Target, an Hpt domain-containing protein from Candidatus Kryptonium thompsoni: MGDIPADEWKKLIKFFIDTAEEKVNQMKKALETKDLKVIQLYAHQLKGSGEAFGFQEITEISELIEQKCILDSCSDDELCKMIQKLSDTIEKFKSRYIN

Starting binder, a nanobody (VHH): QVQLVESGGGLVQAGGSLRLSCAVSGRTDSIISVGWFRQAPGKEREFVATIGWDIGRTLYADSVKGRFTISRDTAKNMVFLQMNSLKIEDTALYYCAVVRNVDYLGGRRPEDYDYWGQGTQVTVSS

Predicted structure:
Amino acid sequence: MGDIPADEWKKLIKFFIDTAEEKVNQMKKALETKDLKVIQLYAHQLKGSGEAFGFQEITEISELIEQKCILDSCSDDELCKMIQKLSDTIEKFKSRYIN
Amino acid sequence: QVQLVESGGGLVQAGGSLRLSCAVSGRTDSIISVGWFRQAPGKEREFVATIGWDIGRTLYADSVKGRFTISRDTAKNMVFLQMNSLKIEDTALYYCAVVRNVDYLGGRRPEDYDYWGQGTQVTVSS
């Protein structure tokens, strides 16, 4: 991606953040039914899109969630906390970049 | 207030390398991006490179692409400019600056930047 006008950047960031919010909402729903495969899928997608947009913090949290789901290696409480941290991070960026 | 302190400037032979650092302090919780500018005597301040703070995307002036690399360490509130294959025309006072307004993300104009350092001199000799 080369030079992009500031207003186009804001649109791309908004699209990413809106999409990330929906995926986190789906993870929260999947946790209610302990569907680790669904959580893993959305975490994988967020890892990939976070890398593409350069959102390092979202990418790192999403990778951790994906790994824990693959290994089935954490409690529902731990997974809930990680998903909430991802949600809080997205809210922080929404406040910082979308206002 | 945000304070910026550049370091790492000096005298270097053409073809050589130099690494500039920018320490950012104060109200750092709202930094959107950090840029490097340079000013040669009698010339206007010229854009060099910028990096997003949370978004690690970089932009470079055409004159430095492939030779300069901007990076940041957000945990230490540091920004760096690695300058390789230096040319005599790279001689300038180098400034770091911050953007705090998201409307100026990726800005290339000095007026897009809110706070400025004092600058560090880079002198390239033949």
């Amino acid at each position: 991606m080369g030079d992009i006008p500031a207003d186009e950047w804001k649109k791309l960031i908004k699209f990413f953040i809106d999409t990330a919010e929906e995926k986190v909402n789906q993870m929260k729903k999947a946790l209610e039914t302990k569907d680790l495969k669904v959580i893993q899928l959305y975490a994988h997608q967020l890892k990939g899109s976070g890398e593409a947009f350069g959102f390092q913090e979202i990418t790192e949290i999403s990778e951790l969630i994906e790994q824990k789901c693959i290994l089935d290696s954490c409690s529902d409480d731990e997974l809930c906390k990680m998903i909430q941290k991802l949600s809080d991070t997205i809210e922080k960026f929404k406040s910082r970049y979308i206002n | 207030q945000v304070q910026l302190v550049e370091s790492g400037g000096g005298l270097v032979q053409a073809g050589g390398s130099l690494r500039l650092s920018c320490a950012v302090s104060g109200r750092t919780d709202s930094i959107i991006s950090v840029g490097w500018f340079r000013q040669a005597p009698g010339k206007e301040r010229e854009f060099v490179a910028t990096i997003g703070w949370d978004i690690g995307r970089t932009l470079y002036a055409d004159s430095v692409k492939g030779r300069f690399t901007i990076s940041r360490d957000t945990a230490k509130n540091m920004v760096f400019l690695q300058m390789n294959s230096l040319k005599i025309e790279d001689t300038a006072l180098y400034y770091c600056a911050v953007v705090r307004n998201v409307d100026y993300l990726g800005g290339r104009r000095p007026e897009d930047y809110d706070y400025w350092g004092q600058g560090t001199q880079v002198t390239v000799s033949s």

The site combines the target's N-terminal tail, helical residues including W9, K10, I13, F93, R96 and Y97, and a loop at G54 and F55. The binder meets it with all three CDR loops. Numbering runs sequentially along each chain and follows no antibody scheme, and every replacement is in the binder. All structures and binding effects here are computed, not measured.

Q: Would D112E be expected to tighten or loosen the grip on the target?

A: Loosen it, and the candidate has no reliable modelled pose. D112 in CDR3 makes no steady contact with the target, so the contacts do not explain why a longer acid does worse.

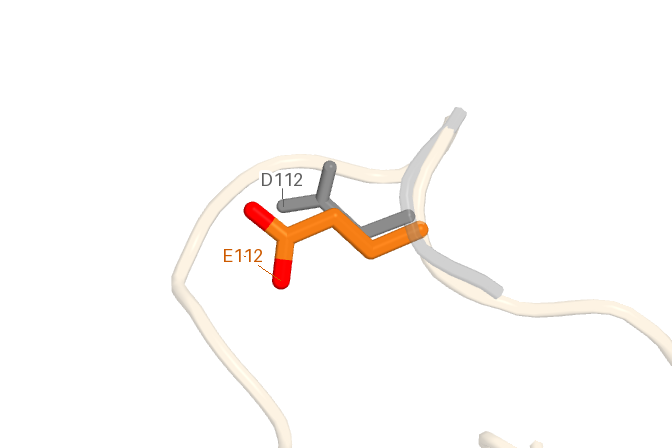
The D112E replacement, with no target residue near enough to draw; close-ups show old side chains in gray, new ones in orange and target residues in blue. Here and below, any dashes link polar atoms that lie close in one sampled model; the text follows the consensus of the predictions, so the two can differ.

Q: Is the R57M, D103V candidate predicted to bind worse than the best design so far?

A: Yes, far worse, and its pose is uncertain. R57 in CDR2 lies against the target's W9, while D103 in CDR3 forms a salt bridge with the target's K10. Valine cannot keep that bridge, and methionine lacks the positive charge that suits an aromatic face. Either loss could be responsible.

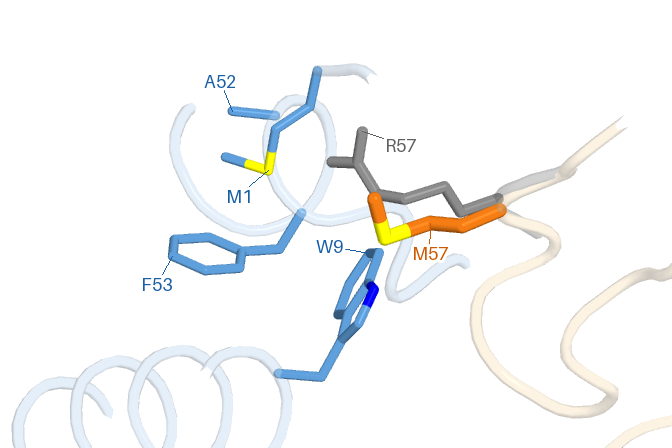
R57M, overlaid on the earlier pose, with target M1, W9, A52 and F53.

Q: Does R108L strengthen predicted binding?

A: No, binding gets weaker, with no dependable pose. R108 in CDR3 pairs with D3 on the target's tail. Leucine offers that acid no opposite charge, which probably accounts for the drop.

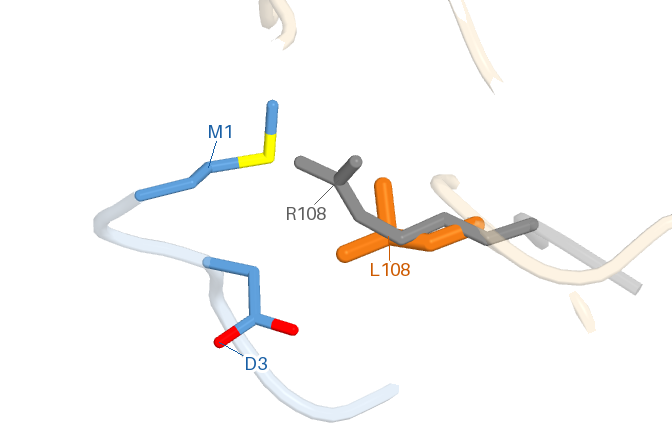
R108L with target M1 and D3.

Q: Which word fits the modelled binding of the I32A, I55M candidate: stronger or weaker?

A: Weaker, by a wide margin, and the model cannot place it confidently. I32 in CDR1 rests on the target's R96 and Y97, and I55 in CDR2 fits against the target's I13, G54 and F55. Alanine gives up nonpolar bulk and methionine trades a branched shape for a flexible one, but their effects cannot be separated.

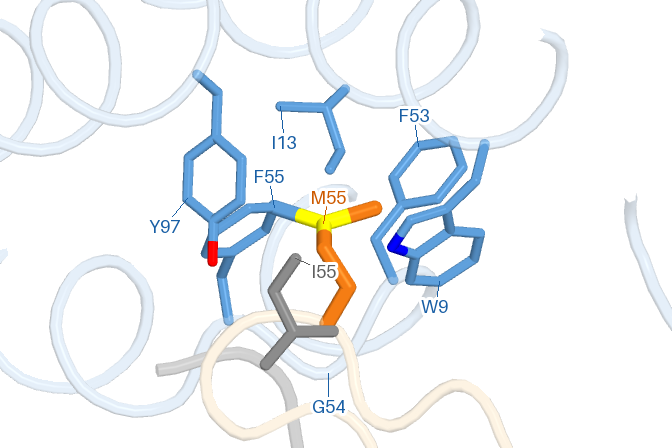
I55M with target W9, I13, F53, G54, F55 and Y97.

Q: Does L105I improve the modelled fit with the target?

A: No, predicted binding is essentially unchanged, so leucine stays. Either side chain at this CDR3 position sits against the target's W9, which suggests that the ring accepts both shapes of nonpolar partner.

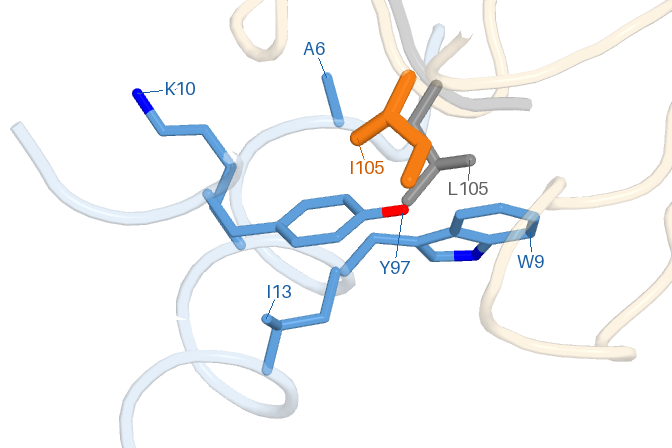
L105I with target A6, W9, K10, I13 and Y97.

Q: Is the D54G candidate expected to bind less or more avidly than the best design so far?

A: Far less avidly, and without a trustworthy pose. D54 in CDR2 forms a salt bridge with the target's R96, hydrogen-bonds to its Y97, and presses against its F93 and Y97. Glycine has no side chain for any of this, so the binder likely loses an anchor.

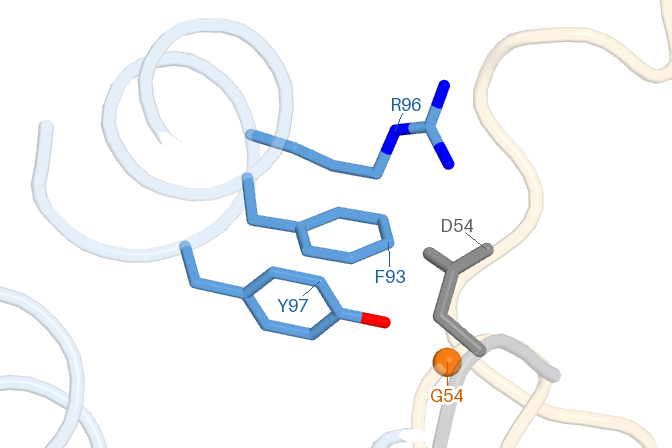
D54G, overlaid on the earlier pose, with target F93, R96 and Y97.

Q: Would I55W with R57I tighten or loosen the predicted grip?

A: Loosen it, leaving the pose in doubt. Tryptophan may be too large for the spot I55 fills beside the target's I13 and F55. Isoleucine may cover the target's W9 less well than the long, charged R57. The blame could lie with either.

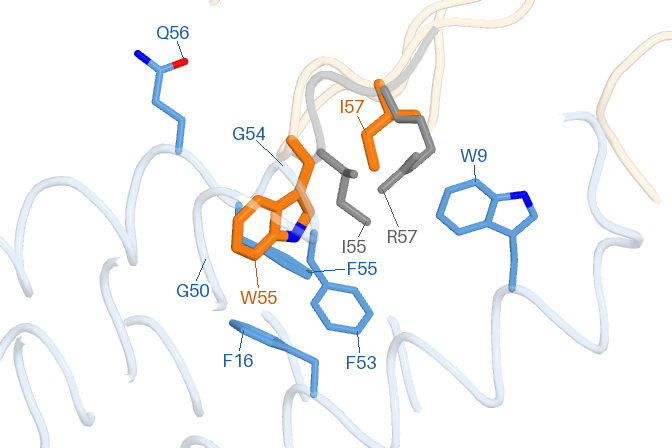
I55W and R57I, overlaid on the earlier pose, with target W9, F16, G50, F53, G54, F55 and Q56.

Q: Is the R108Y candidate a worse binder, by prediction, than the best design so far?

A: Yes, worse, and no convincing pose emerges. Tyrosine can donate a hydrogen bond, but it cannot reproduce the salt bridge to the target's D3. With leucine also falling short, the positive charge appears to be what counts.

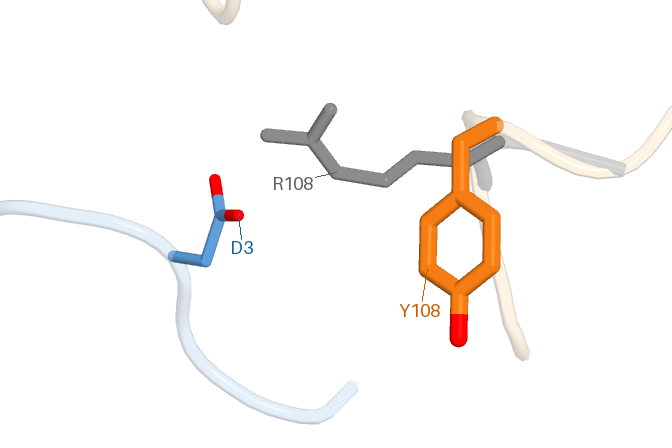
R108Y, overlaid on the earlier pose, with target D3.

Q: Do G56S and D103E together strengthen computed binding?

A: No, it stays about the same, and neither is kept. Serine in CDR2 preserves glycine's backbone-to-backbone hydrogen bond with the target's G54. Glutamate preserves the salt bridge to the target's K10 and also leans against that lysine, whose flexibility may let it accommodate either acid.

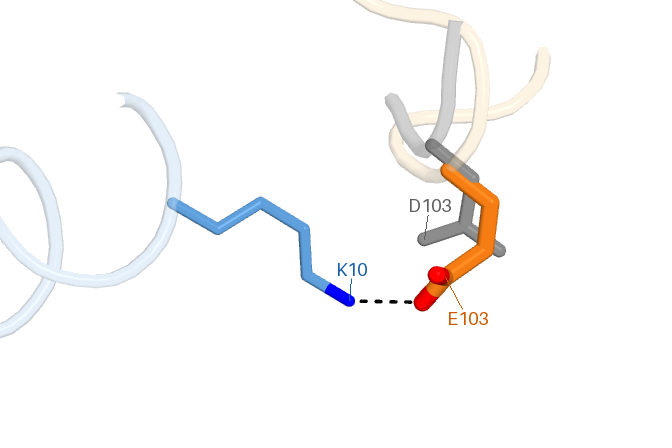
D103E with target K10.

Q: Stronger or weaker: which describes the predicted binding of the D54E candidate?

A: Much weaker, with an unreliable pose. Glutamate keeps the charge but adds a methylene group. Aspartate seems to have just the reach to engage the target's R96 and Y97 together while fitting against its F93.

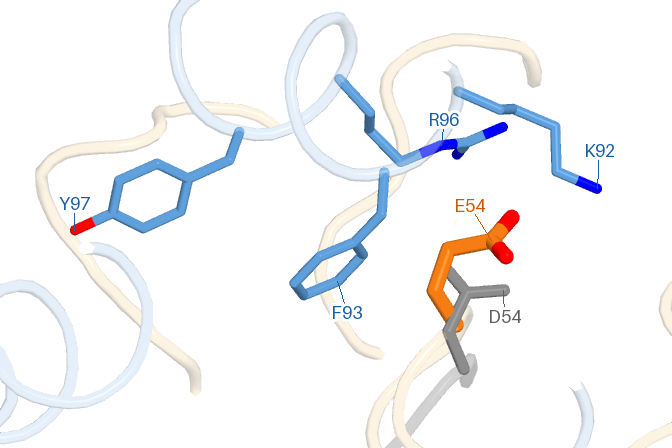
D54E with target K92, F93, R96 and Y97.

Q: Does G56R with L105I improve complementarity at the modelled interface?

A: Yes, predicted binding improves, and this becomes the best design so far. R56 retains the backbone bond to the target's G54, and its long side chain now lies against the target's Q56 and hydrogen-bonds to it. I105 touches the target's A6 as well as W9. Since L105I alone makes little difference, arginine is the likelier contributor, though the two may cooperate.

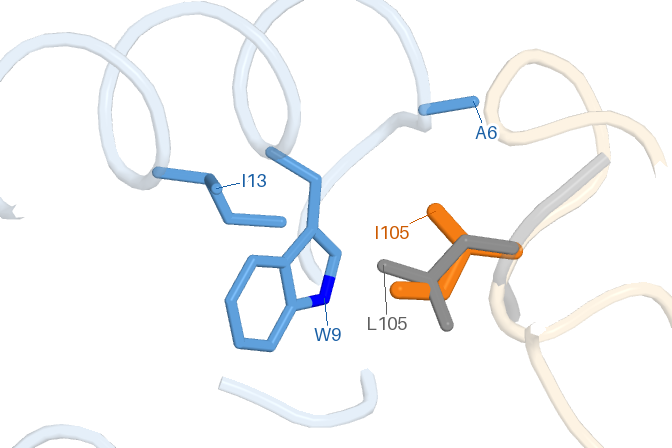
L105I with target A6, W9 and I13.

Q: Should the D54S, V102S candidate bind less or more avidly than the best design so far?

A: Far less avidly, the prediction says, with no secure pose. Serine cannot supply D54's salt bridge to the target's R96. In CDR3, the other serine removes nonpolar surface that V102 sets against the target's K10 and Y97. The earlier results at binder position 54 suggest that D54S could suffice, leaving the cost of V102S unknown.

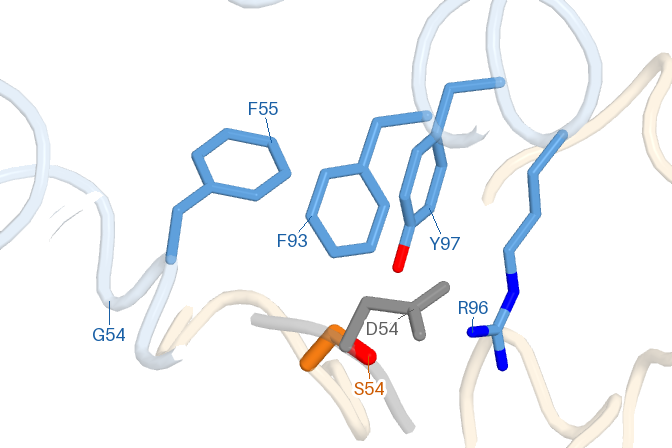
D54S with target G54, F55, F93, R96 and Y97.

Q: In the model, would G106N tighten or loosen the grip?

A: Tighten it, so the replacement is carried forward. G106 in CDR3 has no lasting contact with the target, whereas asparagine hydrogen-bonds to the backbone of the target's I4. A tail can leave backbone groups free for a polar partner, and this added bond plausibly explains the gain.

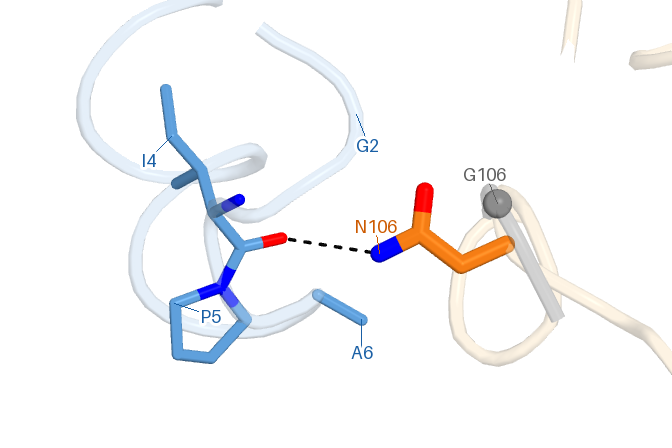
G106N with target G2, I4, P5 and A6.

Q: Is the I32N, R56L candidate computed to bind worse than the best design so far?

A: Yes, far worse. Polar N32 only grazes the target's R96 and Y97, where isoleucine sits snugly. L56 keeps the backbone bond to the target's G54 but cannot hydrogen-bond to its Q56. The binder's D54 also stops packing against target R96, and its V102 against target K10.

New contacts do not compensate: the backbones of binder S30 and I31 bond to target R96, and binder I55 reaches target W9. Both replacements give something up, so neither can be singled out.

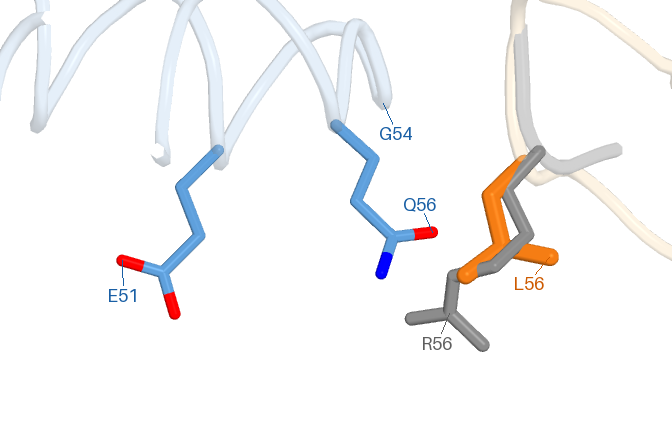
R56L with target E51, G54 and Q56.

Q: Do T28V and I31L strengthen predicted binding?

A: No, it stays about level, and both are dropped. These CDR1 positions are peripheral: T28 just brushes the target's R96, valine makes no steady contact, and either residue at 31 only skims the target's R96 and Y97. Elsewhere, the binder's framework R72 gains a hydrogen bond to target Q56, while binder L59 loses touch with target G2.

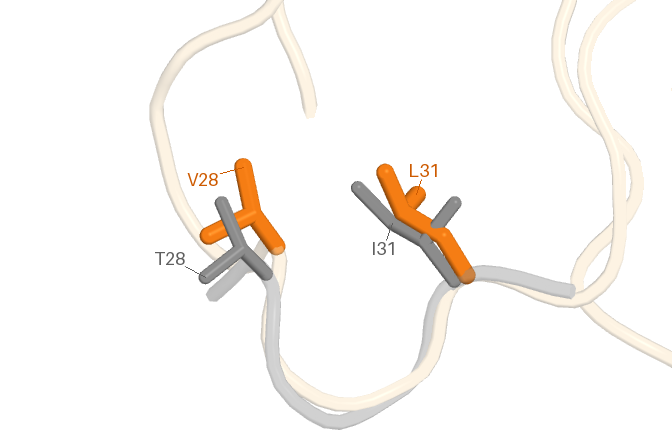
I31L and T28V, with no target residue near enough to draw.

Q: Which word fits the expected binding of the T28M, S33T candidate: stronger or weaker?

A: Stronger, and both are kept. M28 loses threonine's faint touch on the target's R96, and neither serine nor threonine at 33 makes steady contact. Binder R72 bonds to target Q56, but it also does so in the previous candidate without a net benefit. The contacts leave this gain unexplained, though an effect on CDR1's shape is possible.

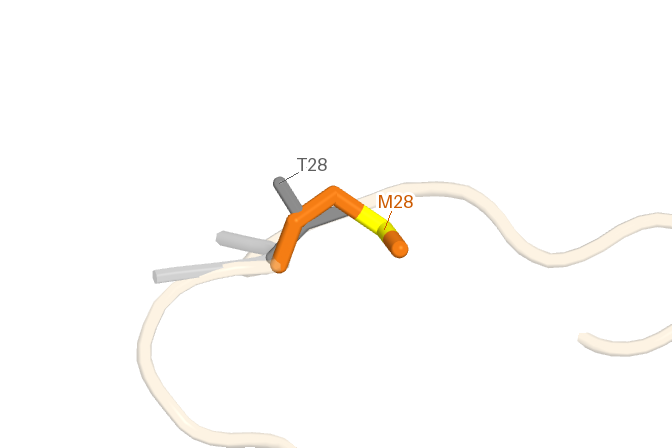
T28M, with no target residue near enough to draw.

The best design overall carries T28M, S33T, G56R, L105I and G106N. It is predicted to bind far better than the starting nanobody, with a confidently modelled interface.

Final sequence: QVQLVESGGGLVQAGGSLRLSCAVSGRMDSIITVGWFRQAPGKEREFVATIGWDIRRTLYADSVKGRFTISRDTAKNMVFLQMNSLKIEDTALYYCAVVRNVDYINGRRPEDYDYWGQGTQVTVSS

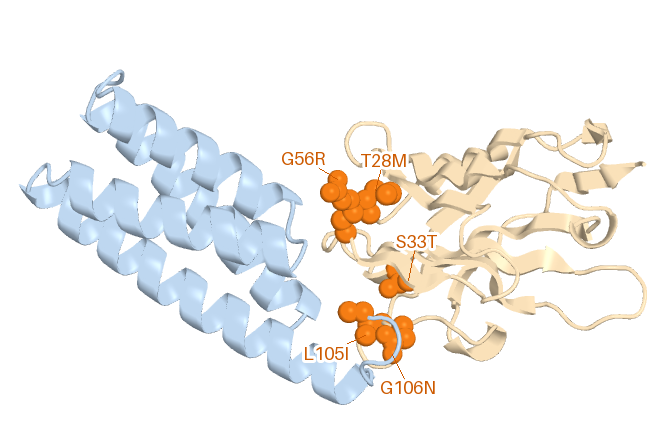
The whole final complex, with the target pale blue, the binder pale orange and side chains that differ from the start as orange spheres.

The predictions favor aspartate at binder position 54, facing the target's F93, R96 and Y97, where even glutamate fares badly. They also favor arginine at 108 for the target's D3, and an acid of either length at 103 for its K10. Around these charges, they support keeping the binder's I32, I55 and V102 on the surface around target Y97, and its R57 on target W9, although these are only replaced in pairs. Either leucine or isoleucine at 105 suits target W9.

At the edges, the modelled target rewards asparagine at binder position 106, within reach of its I4 backbone. Position 56 keeps its backbone bond to target G54 with every residue tried, and arginine appears in the best design, though there the hydrogen bond to target Q56 comes from binder R72. M28 and T33 are favored as a pair, for unclear reasons.

The changes to avoid, on these predictions, are removing the salt bridges, altering the length of binder D54, and making the central nonpolar side chains smaller, bulkier or polar. Even a conservative change away from the interface, such as D112E, can cost predicted binding.